Substitutions in a nanobody directed against a DUF192 domain-containing protein

The site on this DUF192 domain-containing protein from an unclassified Sphingobium mixes acidic and basic side chains with methionines and aromatic rings, across helix, strand and loop. A binder must cover the nonpolar surface while replacing the hydrogen bonds that any buried polar group would otherwise make with water.

Target sequence: MEVALTERQQEQGLMFRKSLAPEGGMLFPMDPPRTASFWMKNTLIPLDMLFIHTDGSIAFLKANAAPYSREPVSAGIPVAAVLELRGGRAAELGIGEGDHVQWGDCTASAPASPLNFCPG

Starting nanobody (VHH, 119 residues): QVQLAETGGGLVQPGGARTLSCAASESVLSKLTVGWYRQAPGKPRELVAEITSDGSTKYGDSLKGRFTISRDNAANTVNLQMNNLAPEDTALYYCNARNEEGQMILDYWGQGTQVTVSS

Here is the predicted structure of the unmutated complex.
């Protein structure tokens, strides 16, 4: 699982990727939260796009976004993160809008890290 | 991060003209779609003019002919020429730049510059 922390990493996203491992994907954290827009420009494989609220709930899910699509995808509200998975992975995991997600080491003793997403 | 700065606002008499300029903190405007928007008190923000990286332009309804957007790549600016100004053109004018090169679409907004047209 990759994390896009820099503006260049977020611009690149998963463009030109020919495959993802089953547990693979990319997290796009946004601090402060922003209304994010994504598309499938130069994107070769279908992706699920999960738009995650500050409380960790999934505000919007675009399942199986079509390769090469230039239609912008957005939750229409500020979000704390976007998570991209290979297309269909959200369904395999039983994940949908309103579900809560977290990431990395979320133990109470864990040090703060940009690699963790622990909304609460 | 790209930062945008608007200049050229101020007080103008009806029938007057004014040029607004949008500059970026980085020399990247030539690669971006740049637009001018305005918001009058109590009204929604509306498109005034937009210019793509390849030079295509788009204008808000009934503004073409009075307003002209142009790109100055040597100066790294995008300019809005406004002619025959009227009180209804009074608004806060914002510059917007969009980076559409990547998978994430990035928007940048300036702080705005006030144009006030009064008799």
């Amino acid at each position: 699982m990759e994390v896009a922390l820099t503006e260049r990493q977020q611009e690149q996203g998963l463009m030109f990727r020919k495959s993802l491992a089953p547990e693979g994907g990319m997290l796009f954290p946004m601090d402060p939260p922003r209304t994010a827009s994504f598309w499938m420009k130069n994107t070769l494989i279908p992706l699920d796009m999960l738009f995650i609220h500050t409380d960790g709930s999934i505000a919007f899910l675009k399942a199986n976004a079509a390769p090469y699509s230039r239609e912008p995808v957005s939750a229409g509200i500020p979000v704390a993160a976007v998570l991209e998975l290979r297309g269909g992975r959200a369904a395999e995991l039983g994940i949908g809008e309103g579900d809560h997600v977290q990431w990395g080491d979320c133990t109470a003793s864990a040090p703060a890290s940009p690699l963790n997403f622990c909304p609460g | 991060q790209v930062q945008l700065a608007e200049t050229g606002g101020g007080l103008v008499q009806p029938g007057g003209a004014r040029t607004l300029s949008c500059a970026a903190s980085e020399s990247v405007l030539s690669k971006l779609t740049v637009g001018w928007y305005r918001q009058a008190p109590g009204k929604p923000r509306e498109l005034v003019a937009e210019i793509t990286s390849d030079g295509s332009t788009k204008y808000g309804d009934s503004l073409k002919g009075r307003f002209t957007i142009s790109r100055d790549n040597a100066a790294n600016t995008v300019n809005l020429q406004m002619n025959n100004l009227a009180p209804e053109d009074t608004a806060l004018y914002y510059c917007n730049a969009r980076n559409e090169e990547g998978q994430m679409i990035l928007d940048y907004w300036g702080q705005g510059t006030q144009v006030t047209v009064s008799s």

All structures and effects described here come from computation, and none from experiment. Numbering is sequential along each chain and follows no antibody scheme. Substituted positions always belong to the binder, and each trial modifies the running best, initially the starting design.

Trial 1. N to V at position 99 and E to Y at position 101 alter CDR3 of the starting design, whose contacts are unknown because it cannot be placed reliably on the target. Predicted binding deteriorates versus the running best. The variant is also poorly placed, so no structural reason can be given.

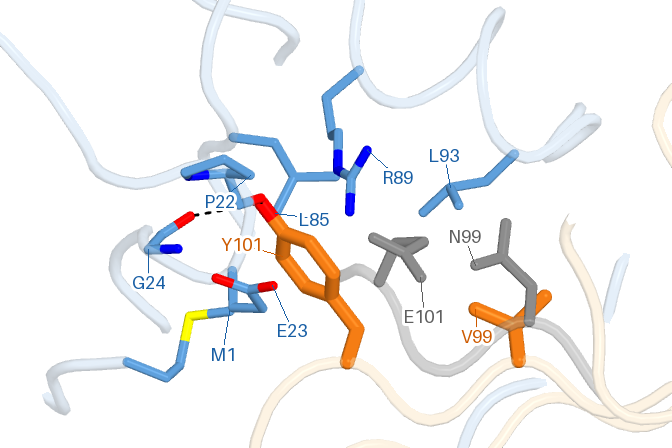
N to V at position 99 and E to Y at position 101, with the old binder laid onto the new pose, old side chains gray, new ones orange and target residues including P22, E23 and R89 blue. Dashes in these pictures mark polar contacts in a single prediction; some don't hold up in repeat predictions, and the text doesn't count them.

Trial 2. CDR3 receives E to T at position 101, G to A at position 102, I to L at position 105 and Y to F at position 108, again without known prior contacts. Introduced into the running best, these produce a computed loss in binding. The docking remains uncertain, and the starting design is retained.

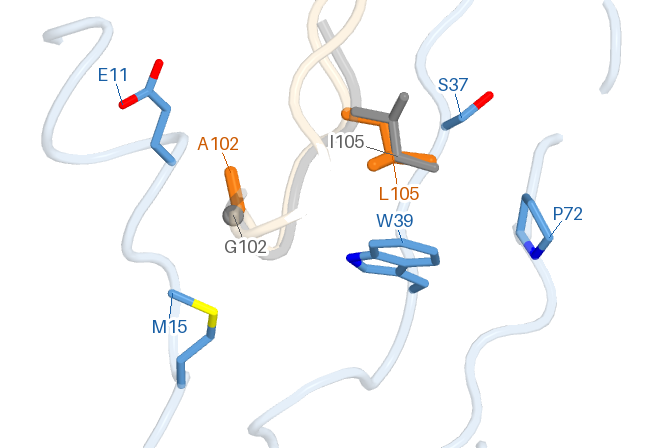
I to L at position 105 and G to A at position 102, with target E11, M15, S37, W39 and P72.

Trial 3. L to W at position 32, in CDR1, accompanies E to D at position 101; neither old residue has assignable contacts. The pair is predicted to make the binder superior to the running best, and is carried forward. A defined complex emerges, with CDR3 against target S37 and W39. Yet W32 has no persistent partner and D101 lies near the like-charged target E11, so their contacts do not explain the gain.

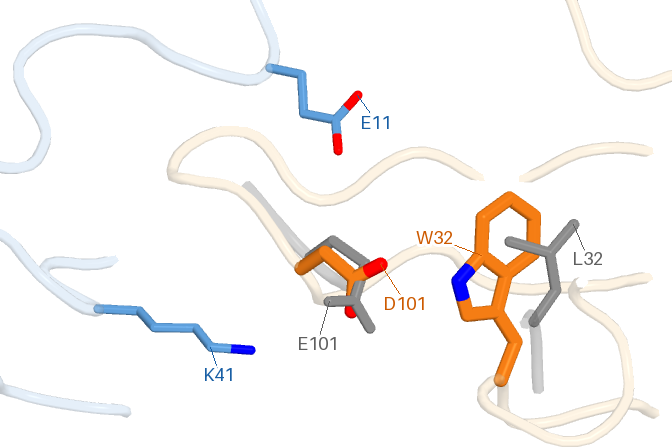
E to D at position 101 and L to W at position 32, with target E11 and K41.

Trial 4. The substitutions are K to R at position 31, in CDR1, and I to S at position 105. K31 makes no lasting contact, whereas I105 pairs its backbone with target S37 and rests against S37, W39 and P72. The combination is expected to weaken the complex and is dropped. Without a dependable model, neither substitution can be singled out.

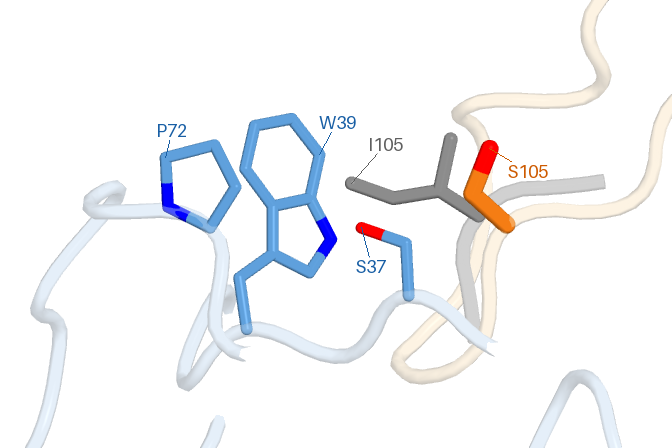
I to S at position 105, with target S37, W39 and P72.

Trial 5. CDR3 receives G to E at position 102, Q to I at position 103, I to V at position 105 and Y to F at position 108. The G102 backbone bonds to target W39, Q103 to partners including target L14 and E84, and Y108 to target E7; I105 lies against target S37, W39 and P72. Once these are introduced, the nanobody becomes a much weaker predicted binder. Its placement is unresolved, though losing the glutamine amide and tyrosine hydroxyl plausibly costs hydrogen bonds.

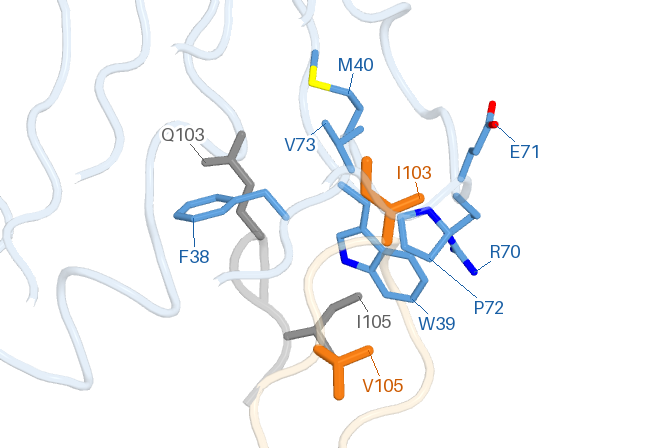
Q to I at position 103 and I to V at position 105, with the variant laid onto the earlier pose beside target F38, W39, M40 and P72.

Trial 6. N to D at position 99 is paired with D to G at position 101. N99 hydrogen-bonds to target E11, and D101 sits near the same carboxylate. Within the binder, the change decreases predicted affinity. No reliable pose results; the pair removes one acid near target E11 but may place another directly against it.

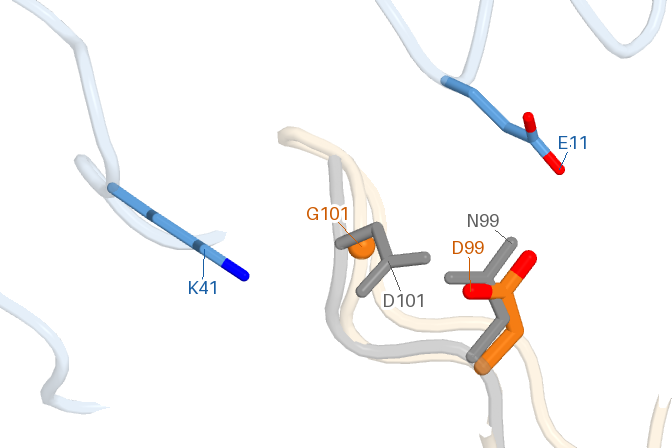
D to G at position 101 and N to D at position 99, with target E11 and K41.

Trial 7. N to D at position 99 recurs with E to R at position 100. Next to the N99 bond with target E11, E100 leans on target W39 and bonds through its backbone to target K41. Modelled binding deteriorates versus the running best. New contacts are uncertain, but repulsion between D99 and target E11 would fit both this trial and the preceding one.

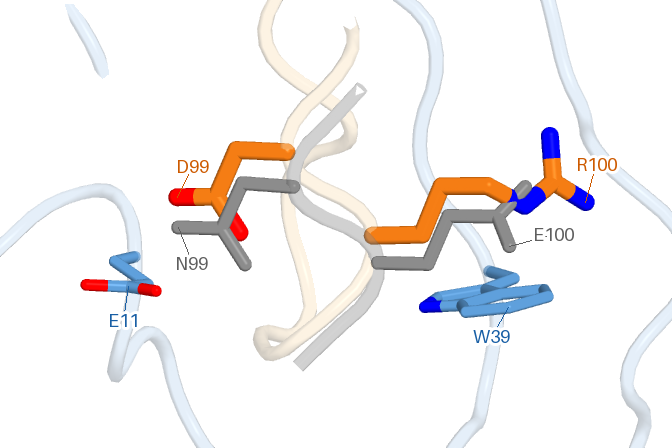
E to R at position 100 and N to D at position 99, with target E11 and W39.

Trial 8. K to R at position 31 is combined with L to S at position 106, in CDR3. K31 has no stable partner, and L106 abuts target E7. Introduced into the running best, the pair produces a predicted gain in binding and is kept. R31 forms a salt bridge with target E11 and lies against target R8 despite their like charge. S106 hydrogen-bonds to target E7, and binder Q1 gains contacts with target E7, P32 and R34. Both new side chains plausibly suit the helix's glutamates, although their contributions are not separated.

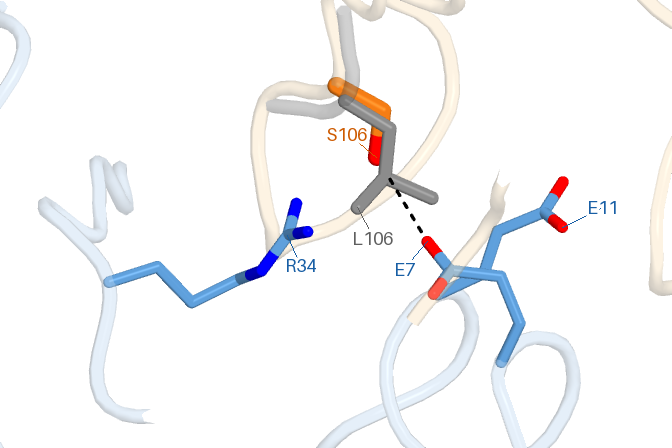
L to S at position 106, with target E7, E11 and R34.

Trial 9. R to N at position 31 and G to P at position 102 replace the arginine paired with target E11 and the glycine bonded to target W39. In terms of computed binding, they make the binder far inferior to the running best. N31 only grazes target R8, while P102 keeps the backbone bond and meets target E11. Binder D101 and Q103 gain contacts, but E100 leaves target W39. The lost salt bridge or proline's restricted backbone may be responsible.

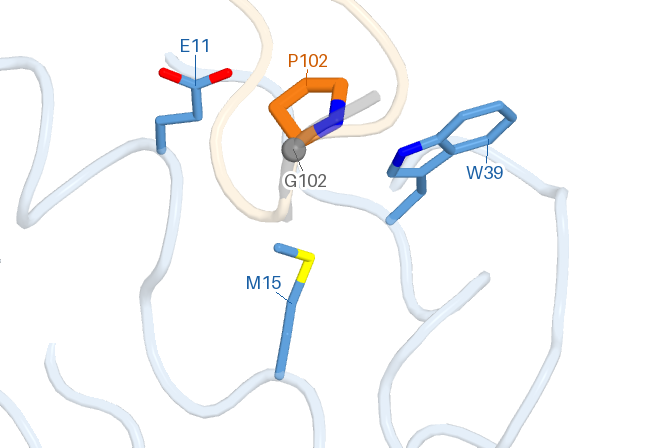
G to P at position 102, with target E11, M15 and W39.

Trial 10. S to T at position 53, in CDR2, joins M to L at position 104, I to S at position 105 and D to E at position 107, in CDR3. M104 touches target Q10 and F38, I105 touches target S37, W39 and P72, and the others have no regular partner. The set is expected to strengthen the complex and is carried forward. L104 additionally reaches target M30, R34 and A36, suggesting that a branched side chain fits this patch well. S105 gives up target W39 and P72, keeps the S37 pairing and adds a backbone bond to R34. Binder Q103 gains target F38 and T43, and binder S106 gains target R34, while T53 and E107 remain unengaged. Serine at position 105 also appears in trial 4, so its value may depend on its neighbours.

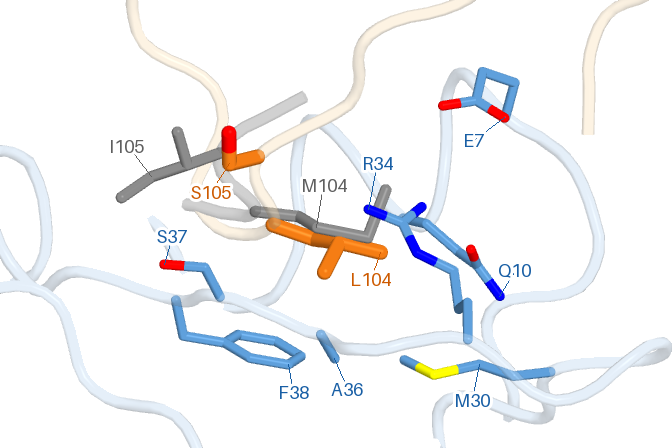
M to L at position 104 and I to S at position 105, with target Q10, M30, R34, A36, S37 and F38.

Trial 11. The substitutions are Q to L at position 103 and L to Y at position 104. Q103 pairs its backbone with target E11 and W39, nestles against G13, M15 and F38, and hydrogen-bonds to T43, E84 and the L14 backbone. Binder L104 occupies the patch around target F38. Once both are introduced, the nanobody becomes a far weaker binder in the model, with no settled pose. Leucine cannot reproduce the amide's bonds, and tyrosine may crowd the patch.

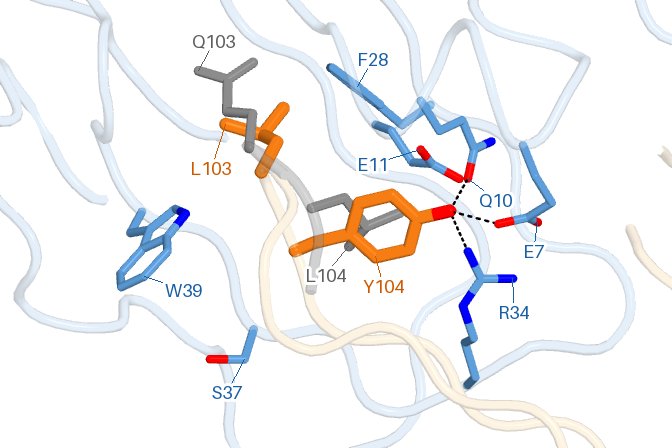
Q to L at position 103 and L to Y at position 104, with target Q10, E11, F28, R34 and W39.

Trial 12. V to D at position 28, in CDR1, accompanies Q to R at position 103. V28 only brushes target E7, whereas Q103 holds the network just described. The change sharply decreases predicted affinity and leaves the geometry undetermined. Arginine could complement target E84 but may be too long for the space, and D28 may repel target E7.

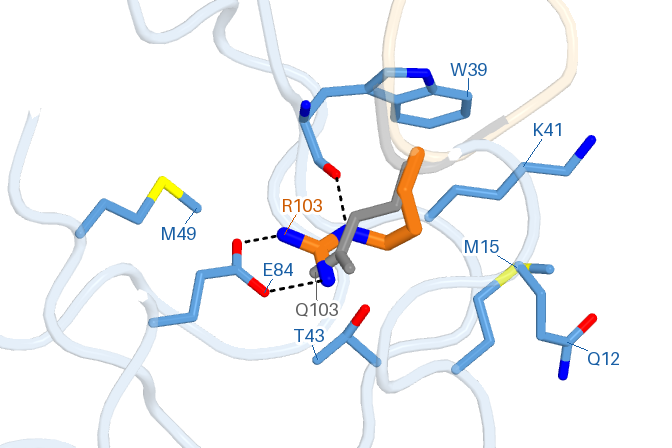
Q to R at position 103, with target M15, W39, T43 and E84.

Trial 13. Q to S at position 103 and Y to Q at position 108 replace, respectively, the partner of target L14, T43 and E84 and a ring that covers and bonds to target E7. Computed binding deteriorates greatly versus the running best. No trustworthy complex is obtained. Serine, although polar, is probably too short to span glutamine's partners, and the lost ring may add to the cost.

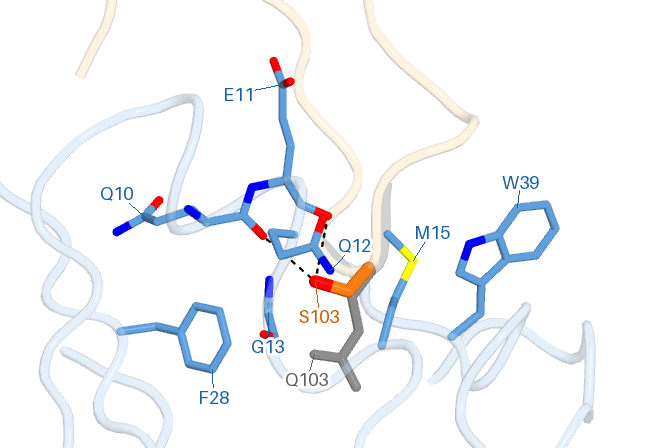
Q to S at position 103, with target E11, G13, M15 and W39.

Trial 14. R to K at position 31, G to Y at position 102, Q to S at position 103 and S to I at position 105 are made together. R31 pairs with target E11, G102 bonds to target W39, Q103 holds its network, and the S105 backbone bonds to target R34 and S37. Introduced into the running best, the set produces a large predicted loss in binding. The pose is unclear; shortening Q103 and adding bulk beside it are plausible causes.

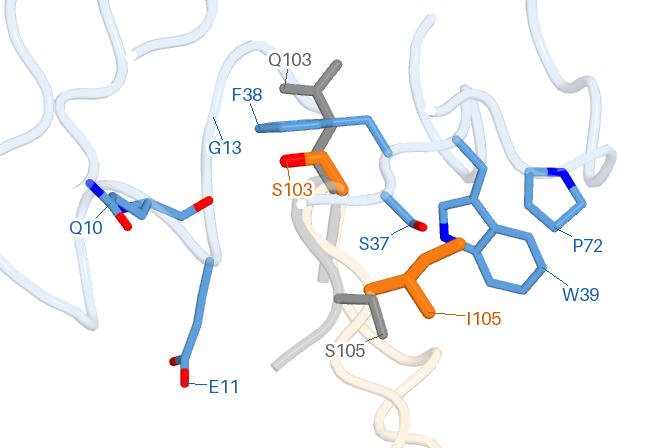
Q to S at position 103 and S to I at position 105, with target E11, S37, F38, W39 and P72.

Trial 15. W to N at position 32 is paired with Q to R at position 103. In the running best, W32 now lies against target E7 and E11 and hydrogen-bonds to the latter, while Q103 retains its partners. The pair presumably makes the binder far inferior in binding the target, as predicted here. Contacts cannot be assigned, but lost indole packing and a poorly fitting arginine could each contribute.

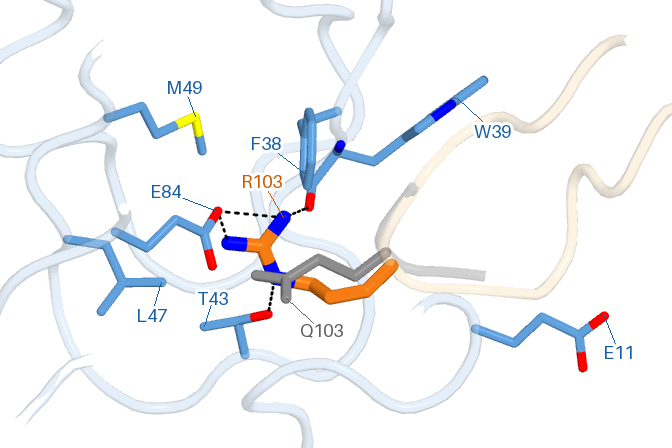
Q to R at position 103, with target F38, W39, T43, L47 and E84.

Trial 16. R to K at position 31 and N to A at position 99 both concern target E11, with which R31 forms a salt bridge and N99 now makes only marginal contact. The pair is expected to weaken the complex considerably. No clear arrangement emerges. Charge is conserved, so arginine's reach and bonding geometry may matter, or N99 may support the CDR3 conformation.

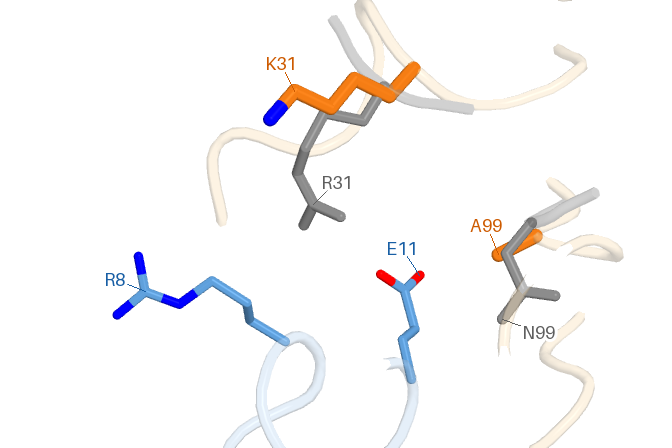
R to K at position 31 and N to A at position 99, with target R8 and E11.

Trial 17. R to K at position 31, W to L at position 32, L to M at position 104 and S to I at position 105 restore starting residues. R31 and W32 engage target E11, L104 covers the target F38 patch, and S105 bonds to target R34 and S37. Once these are introduced, the nanobody is modelled as a much weaker binder. K31 and L32 are disengaged, and M104 misses target M30 and A36. I105 regains target W39 and P72, and binder N99 and E100 recover earlier contacts, but these apparently fail to offset the losses on the helix and the patch.

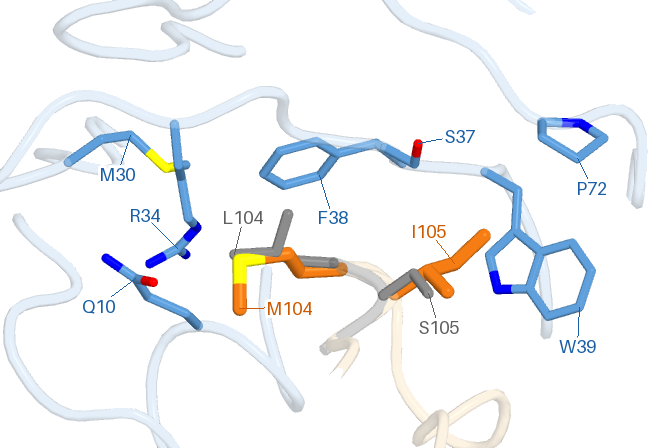
L to M at position 104 and S to I at position 105, with target M30, R34, S37, F38, W39 and P72.

Trial 18. Q to L at position 103 and L to T at position 104 replace the amide bonded to target T43 and E84 and the leucine against target M30, A36 and F38. The change greatly decreases computed affinity, and the binder cannot be placed with confidence. Threonine may underfill the patch, while loss of the amide is a likely cause shared with trial 11.

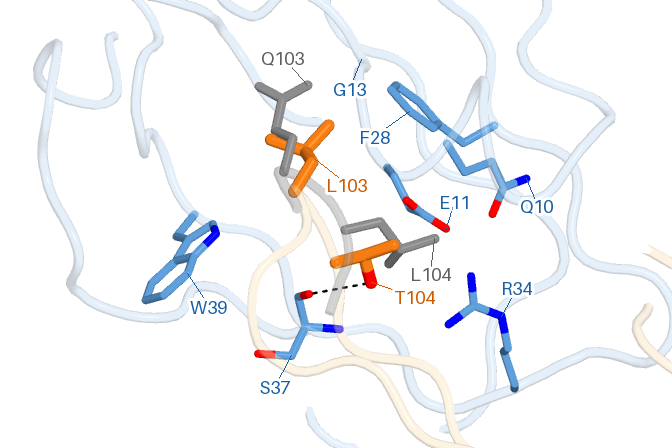
Q to L at position 103 and L to T at position 104, with target Q10, E11, G13, R34 and W39.

Trial 19. S to Y at position 105 and S to R at position 106 enlarge adjacent serines, the first bonded through its backbone to target R34 and S37, the second bonded to target E7 and R34. Predicted binding deteriorates severely versus the running best. The structure is uncertain, but the added bulk may disturb the backbone pairing, and R106 may be repelled by target R34.

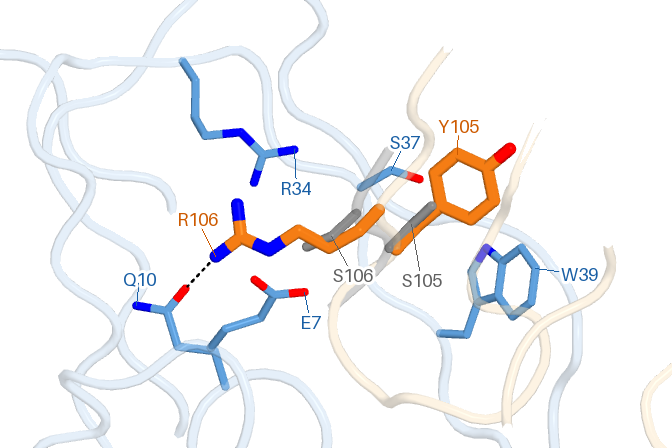
S to R at position 106 and S to Y at position 105, with target E7, Q10, R34, S37 and W39.

The overall best is the design from trial 10, which also carries the substitutions of trials 3 and 8. It differs from the start in having R31, W32, T53, D101, L104, S105, S106 and E107. Its predicted binding is far better than that of the starting design, and its interface is modelled with moderate confidence.

Final sequence: QVQLAETGGGLVQPGGARTLSCAASESVLSRWTVGWYRQAPGKPRELVAEITTDGSTKYGDSLKGRFTISRDNAANTVNLQMNNLAPEDTALYYCNARNEDGQLSSEYWGQGTQVTVSS

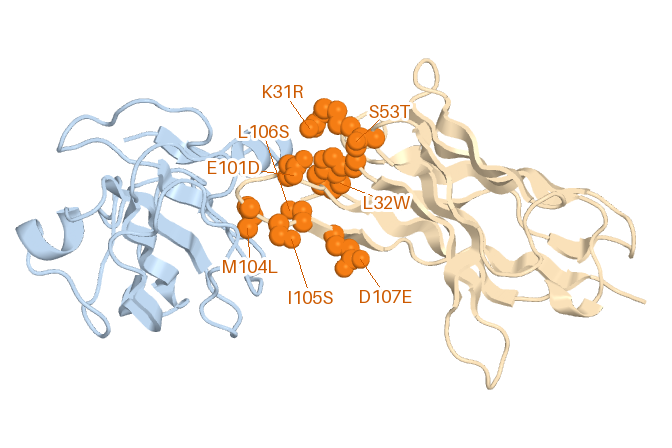
The whole final complex, with the target pale blue, the binder pale orange and side chains that differ from the start as orange spheres.

The predictions favor an interface carried by binder positions 102 to 106, with backbone hydrogen bonds to the target strand at S37 and W39. Position 103 favors glutamine, whose neutral amide can both donate and accept hydrogen bonds and reaches target L14, T43 and E84. Every replacement there accompanies a large predicted loss, although none is tested alone. The favored neighbours are glycine at 102, leucine at 104 against target M30, A36 and F38, and serine at 106 between target E7 and R34. Position 105 bonds through its backbone and accommodates serine or isoleucine, depending on context.

Around this core, the predictions favor partners for the target helix's glutamates: binder R31 for a salt bridge with target E11, and binder W32 and Y108 as aromatic side chains that also form hydrogen bonds. Binder D101 pairs with target K41, while positions 53 and 107 show no direct role. The combinations to avoid are those that replace Q103, put an acid or alanine at 99, put proline or a bulky residue at 102, enlarge 105 and 106 together, or remove R31 or W32.